# A nanobody against a phage gp6-like head-tail connector protein

A phenylalanine stands out in an otherwise largely small and polar stretch of loop on the target, a phage gp6-like head-tail connector protein from Bacilli. This loop and the neighboring helices form the site for a 121-residue nanobody. All structures and outcomes here come from computation, and no affinity has been measured.

Target sequence: MAEFITASELADELHIDQTPEELATLGALIKDASAIVRGSISPDLTEADALVKAPEQFNRLVGSVATSLYYDRALTNGFSHGQMIILQQITGIVKGGA

Starting nanobody: QVQLVESGGGLVQAGGSLRLSCAASGYTDSIWAMGWFRQAPGKEREGVAAMFLRVGPALYADSVKGRFTISRDKGKNTVYLQMDSLKPEDTATYYCAAIDLSKGPGPYVHWGQGTQVTVSS

Computed backbone of the complex, before any changes:
Amino acid sequence: MAEFITASELADELHIDQTPEELATLGALIKDASAIVRGSISPDLTEADALVKAPEQFNRLVGSVATSLYYDRALTNGFSHGQMIILQQITGIVKGGA
Amino acid sequence: QVQLVESGGGLVQAGGSLRLSCAASGYTDSIWAMGWFRQAPGKEREGVAAMFLRVGPALYADSVKGRFTISRDKGKNTVYLQMDSLKPEDTATYYCAAIDLSKGPGPYVHWGQGTQVTVSS
């Protein structure tokens, strides 16, 4: 089973100091990103199911969306082209239509 | 064609409240998210709040978190922005916007005409 992205891993990737406040913020943003991604596919899709069905794509998209939320809390710029492509790939895998 | 129409703007004293509404009409089946943006004279337009029409968290700019609440009517494509504890700094034209997956990847592509909010001291 693939490991889910952590606040510490994301902080390292973004070169963010790992203070307790920043780690708590990134953890909350990762949870928000997971809910956004899963809810965009199906209201019933759990993190566990997403990690079983599309582990690499799900981790990558969650990390990317959490990064967007860190720098743009209201998502002023929407989602990038790459984020939407990965979302469509996961949707196809999860729904069996890919 | 998707159309967004804002309402509920006006003049209010600092500390007061307003509720903005955004009604979406047309072919809205592919609308994924709706959000509120604002632009004050001489400033760049900024995102204020957003929500997802299926499932997902409400999102807020740091400057309004705790004071503004985004919501919607279930089964209707109407989104609201409840604005409490208003400050003069909240004075701006407020726009409703939507992300439409059928229009390809990327940003908010449907925009309303805007409604003015003025907060006086």

Residues are numbered sequentially along each chain, without an antibody numbering scheme. Every swap is made in the nanobody, and each step is compared with the current lead, initially the starting design.

## The CDR loops and the target helix

Step 1 combines G56H in CDR2 with Y108F in CDR3 and is predicted to diminish binding sharply. In the current lead, Gly56 grazes target Ala35, while Tyr108 lies lightly against target Ala74, Leu75, Thr76 and Gly78. The variant cannot be placed reliably on the target. Added bulk at 56 or the missing hydroxyl at 108 could be responsible.

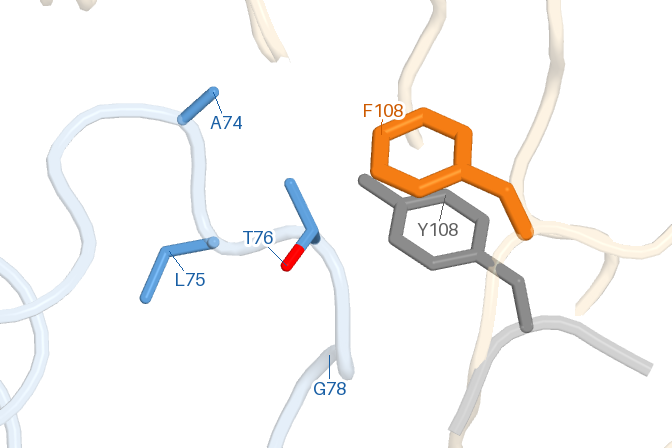
The Y108F swap beside target Ala74, Leu75, Thr76 and Gly78, with the old side chain gray, the new one orange and target residues blue. Dashes in these pictures mark polar contacts in a single prediction; some don't hold up in repeat predictions, and the text doesn't count them.

Step 2 makes two CDR2 swaps, R54S and P57F, and scores far below the current lead. Arg54 originally brushes target Gly39 and Ser40, and Pro57 rests against Asp32 and Ile36 on the same helix. No dependable binding geometry emerges. Serine lacks the reach of arginine, and phenylalanine may be too large for the proline's place, but their effects cannot be separated.

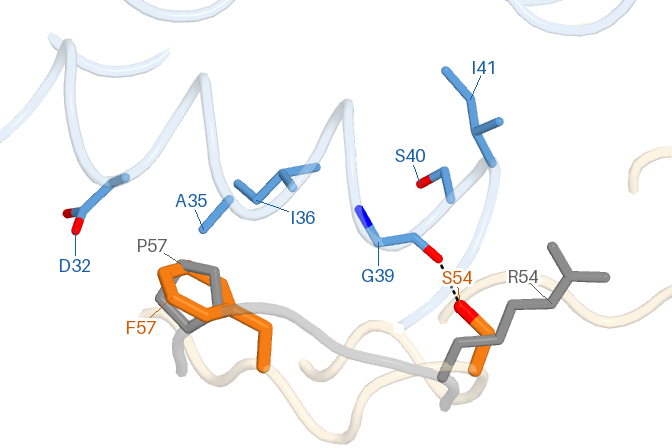
P57F and R54S along the target helix, including Asp32, Ile36, Gly39 and Ser40.

Step 3 pairs W32Y in CDR1 with P57L in CDR2, giving a poorer predicted binder. Trp32 lies against target Ile36, Ser40 and Phe79 and hydrogen-bonds to Ser40. Tyr32 instead sits on Gly39 and Ser40 and bonds to the backbone of Ile36 and Ser40, leaving Phe79 behind. Leu57 keeps the proline's partners. Elsewhere, framework Gly47 loses its backbone hydrogen bond to target Thr76, and Val55 of CDR2 leaves target Pro43. The new polar contacts may not make up for these losses.

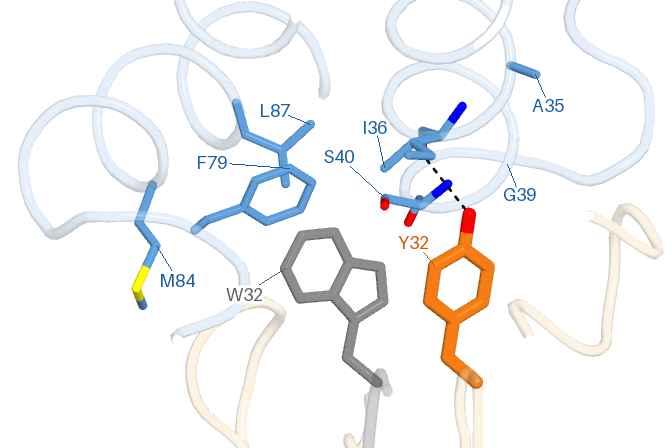
W32Y among target Ile36, Gly39, Ser40 and Phe79.

## The target loop from Arg73 to Ser80

Step 4 introduces G106R and Y108I in CDR3, a combination computed to be highly unfavorable. Gly106 normally forms a backbone-to-backbone hydrogen bond with target Phe79, and Tyr108 skims the loop around Thr76. The variant's placement is uncertain. Such a close backbone approach may leave little room for arginine, although the simultaneous loss of the aromatic ring could also matter.

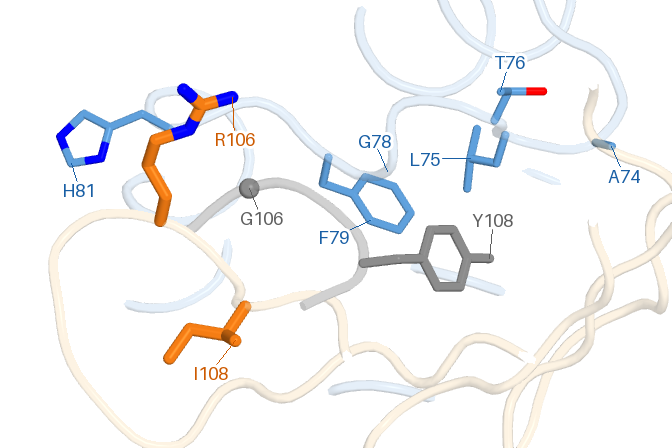
G106R and Y108I near target Thr76, Gly78 and Phe79, with the variant laid onto the earlier design's pose.

Step 5 changes only CDR2, with L59I, and yields a much poorer predicted binder. Leu59 nestles among target Ile36, Leu69 and Leu75, a hydrophobic cluster joining helix and loop. With isoleucine, the complex has no trustworthy model. The two side chains are isomers, so shape is the likely cause: isoleucine branches nearer the backbone and may not fit the same space.

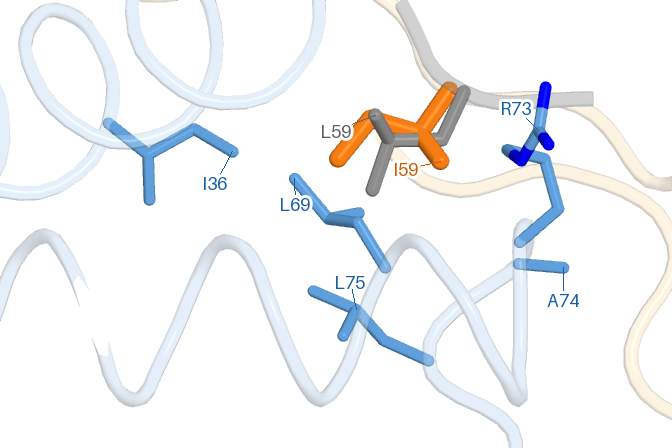
L59I facing target Ile36, Leu69 and Leu75.

Step 6 tests G106H alone, which is predicted to diminish binding. The glycine's backbone hydrogen bond to target Phe79 gives way to a glancing contact, and the Gly47 bond to target Thr76 also disappears. A bulky side chain here seems to keep the two backbones from meeting, consistent with step 4.

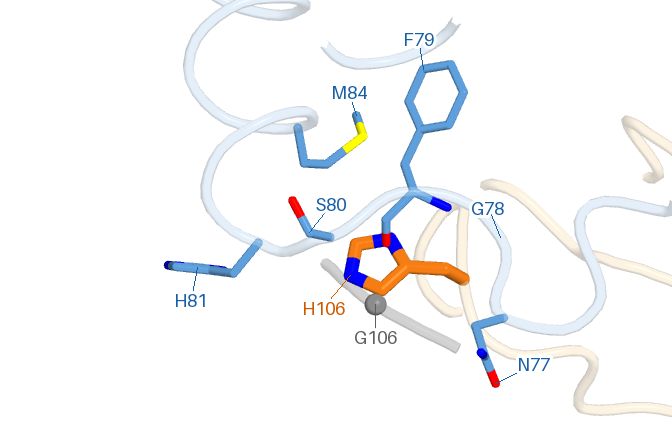
G106H beside target Gly78, Phe79 and Ser80.

In step 7, Y108F on its own scores below the current lead. Phe108 retains faint contact with target Leu75, Thr76 and Gly78 but no longer reaches Ala74. Framework Lys65 also comes close to target Arg73, a potentially repulsive pairing of positive charges. The hydroxyl appears useful, though no hydrogen bond is seen that would explain why. The drop is smaller than in step 1, suggesting that G56H carries a cost there as well.

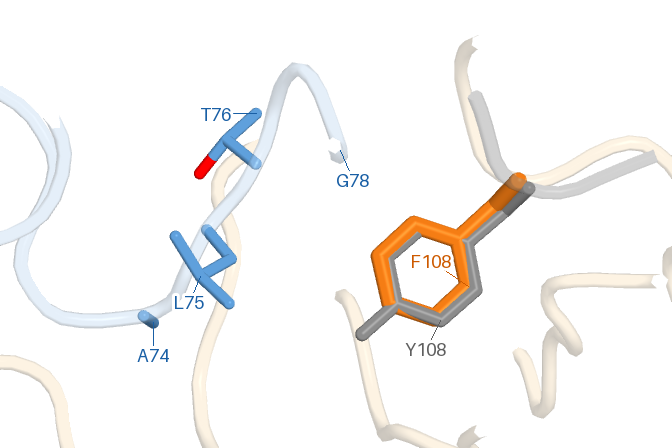
Y108F next to target Ala74, Leu75, Thr76 and Gly78.

Step 8 trims the same side chain with Y108A, and predicted binding falls steeply. The tyrosine's light contacts along the target loop are replaced by an unresolved arrangement. Since alanine fares worse than phenylalanine, the ring probably contributes too, perhaps by supporting the shape of CDR3.

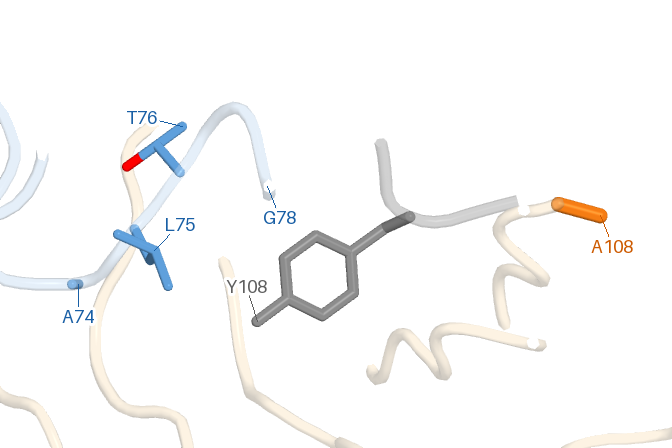
Y108A near target Ala74, Leu75, Thr76 and Gly78, superimposed on the earlier design's pose.

## The surface around Phe79

Step 9 combines W32I with P57L and is predicted to boost binding. Ile32 gives up the tryptophan's contacts with target Ile36 and Ser40 but stays against Phe79, while Leu57 still covers target Asp32 and Ile36. In CDR2, Phe52 gains packing on target Leu75, and Arg54 gains a hydrogen bond to the backbone of target Gly39. These gains come despite Lys65 approaching target Arg73 and the loss of the same Gly47 and Val55 contacts as in step 3.

That earlier variant differs only at position 32, so isoleucine is preferred to tyrosine in this setting, possibly because a compact hydrophobic group lets CDR2 settle closer. The contribution of Leu57 remains unknown. Both swaps enter the current lead.

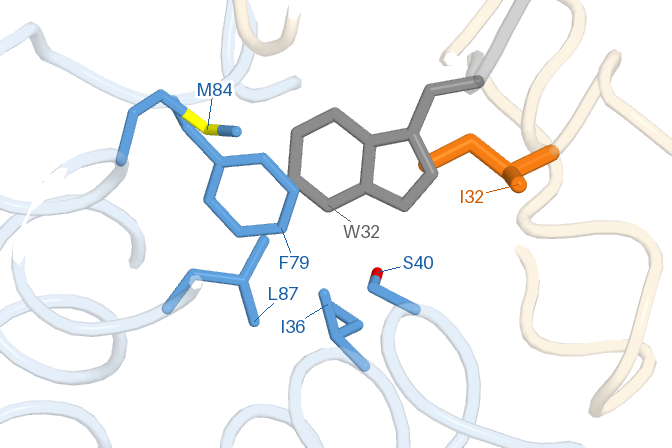
W32I near target Ile36, Ser40 and Phe79.

Step 10, F52L in CDR2 with G106E in CDR3, is computed to be strongly unfavorable. Phe52 now spans target Ile36, Leu75 and Phe79, while Gly106 only skirts Asn77, Gly78, Phe79 and Met84. The variant has no convincing docked structure. Leucine may underfill the hydrophobic patch, and glutamate adds bulk and charge close to the target loop. Either could account for the result.

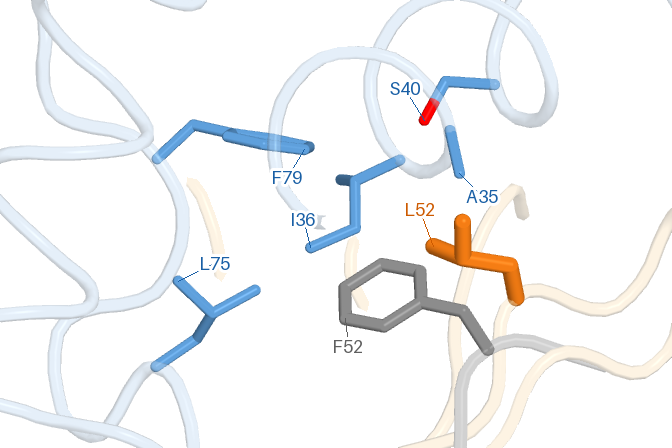
F52L facing target Ile36, Leu75 and Phe79.

Step 11 makes the CDR3 swap L101N, which scores below the current lead. Leu101, which lay against target Met84 in the starting design, now just touches target Ser40. The backbone of Asn101 hydrogen-bonds to target Gln88, and Tyr108 gains packing on target Gly78. These added contacts do not explain the decline, though losing a hydrophobic side chain may play a part.

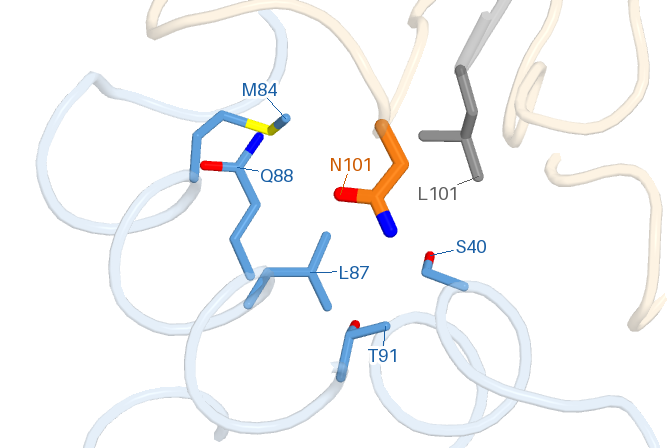
L101N with target Ser40, Met84, Leu87 and Gln88.

## CDR3 and CDR2 along the target backbone

Step 12 brings S102R and P107L into CDR3 and produces a better predicted binder. Neither serine nor arginine at 102 makes a lasting target contact. Pro107 brushes target Asn77, and Leu107 extends that light touch to Phe79. So small a contact change says little about the cause. Removing proline might let CDR3 adjust, but neither swap can be credited alone. Both are carried forward.

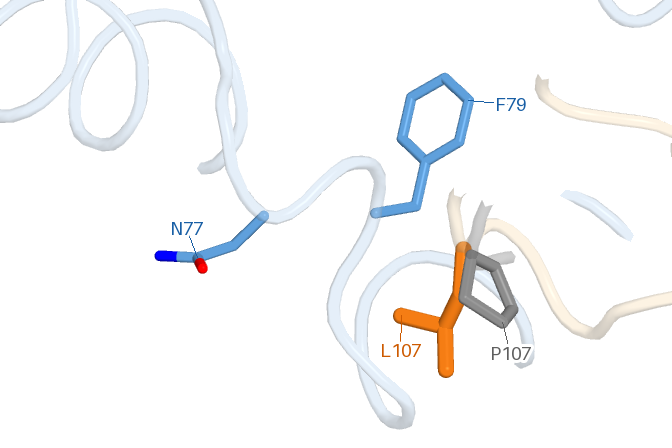
P107L beside target Asn77 and Phe79.

Step 13 tries Y108F in this new background, where it is predicted to diminish binding greatly. Tyr108 now sits firmly on target Thr76, whereas Phe108 only grazes Leu75 and Thr76. The penalty exceeds that of step 7, perhaps because there is a closer contact to lose. Again, the hydroxyl seems to help position the ring.

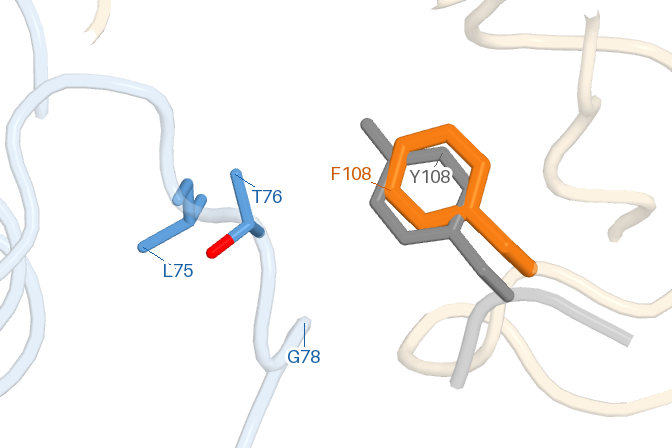
Y108F against target Leu75, Thr76 and Gly78.

Step 14 makes the single swap L107K, which is computed to be favorable. Leucine's loose contact with target Asn77 and Phe79 becomes hydrogen bonding from lysine to the backbone of both residues. A flexible side chain ending in an amino group is well suited to exposed loop carbonyls, which leucine's side chain cannot bond with. This variant becomes the current lead.

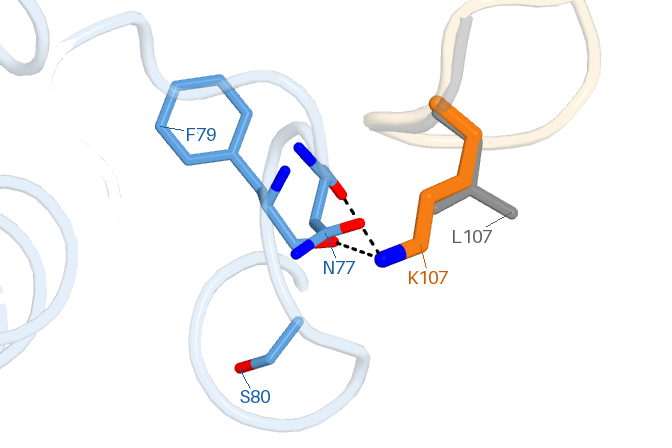
L107K alongside target Asn77, Phe79 and Ser80.

Step 15 returns to CDR2 with R54L and V55I and scores well below the current lead. Arg54 hydrogen-bonds to the backbone of target Gly39 and Ser40, while Leu54 merely brushes Gly39 and Pro43. Ile55 keeps the valine's packing on target Ala35 and adds Ile36. Losing the arginine's bonds at the end of the helix is the likelier cause, although isoleucine is not tested separately.

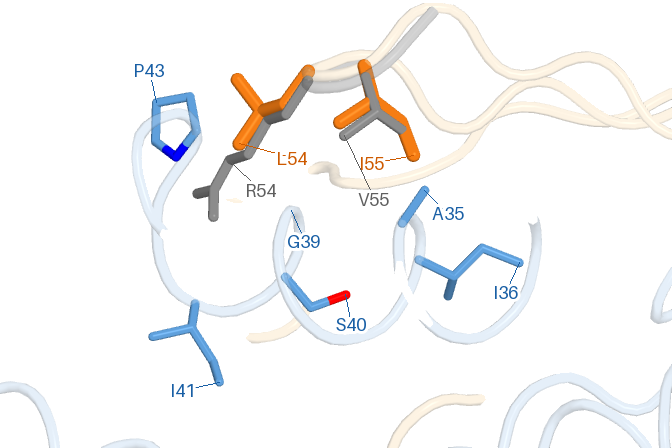
V55I and R54L near target Ala35, Ile36, Gly39, Ser40 and Pro43.

Step 16 pairs G106M with Y108L, making a far poorer predicted binder. In the current lead, Gly106 again shares a backbone hydrogen bond with target Phe79, and Tyr108 rests on target Thr76. The variant cannot be positioned with confidence. The result fits the earlier changes at both positions but does not apportion the loss.

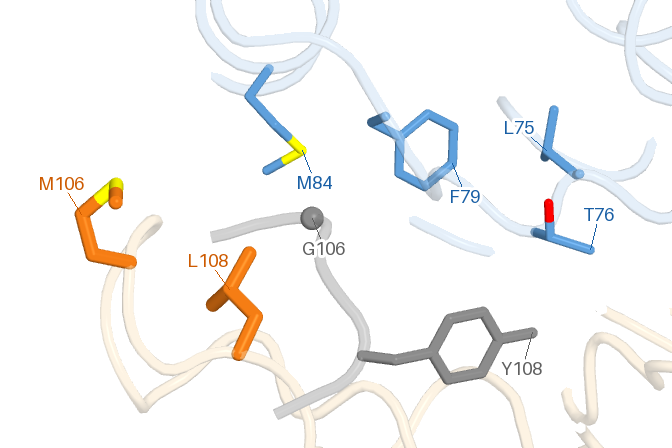
G106M and Y108L near target Leu75, Thr76, Phe79 and Met84, overlaid on the earlier design's pose.

## The whole interface

The best design is the one from step 14, which differs from the start by W32I, P57L, S102R and P107K. It is a far better predicted binder than the starting nanobody, and its interface is modelled with confidence.

Final nanobody: QVQLVESGGGLVQAGGSLRLSCAASGYTDSIIAMGWFRQAPGKEREGVAAMFLRVGLALYADSVKGRFTISRDKGKNTVYLQMDSLKPEDTATYYCAAIDLRKGPGKYVHWGQGTQVTVSS

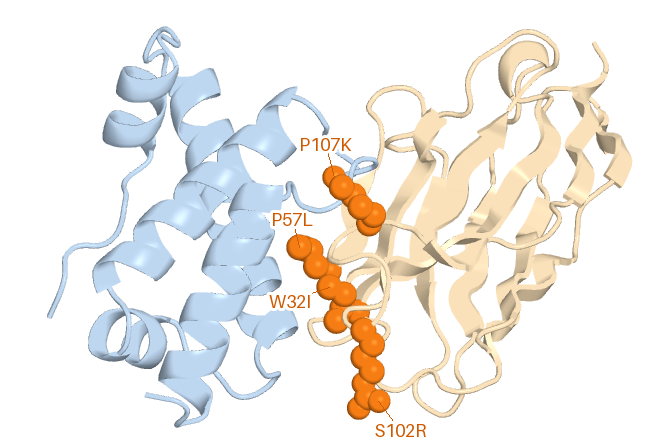
The final complex, with the target pale blue, the nanobody pale orange and side chains that differ from the start as orange spheres.

The predictions favor hydrophobic cover for target Ile36, Leu69, Leu75 and Phe79. In the final nanobody, Phe52 spans the patch, with Val55 and Leu57 on the helix and Leu59 against target Leu69 and Ala74. Shape matters: leucine is preferred to isoleucine at 59, and isoleucine to tyrosine at 32.

They also favor hydrogen bonds to exposed target backbone. Long, basic side chains supply these from position 54, where arginine reaches Gly39 and Ser40, and from 107, where lysine reaches Asn77 and Phe79. Glycine at 106 allows direct backbone pairing with Phe79, while Tyr108 and framework Phe37 rest on target Thr76.

The changes to avoid, on these predictions, are a bulky side chain at 106, any of the tested replacements for Tyr108, isoleucine at 59 and asparagine at 101. Phe52, Arg54 and Gly56 are also best retained, though the evidence for them comes from paired swaps.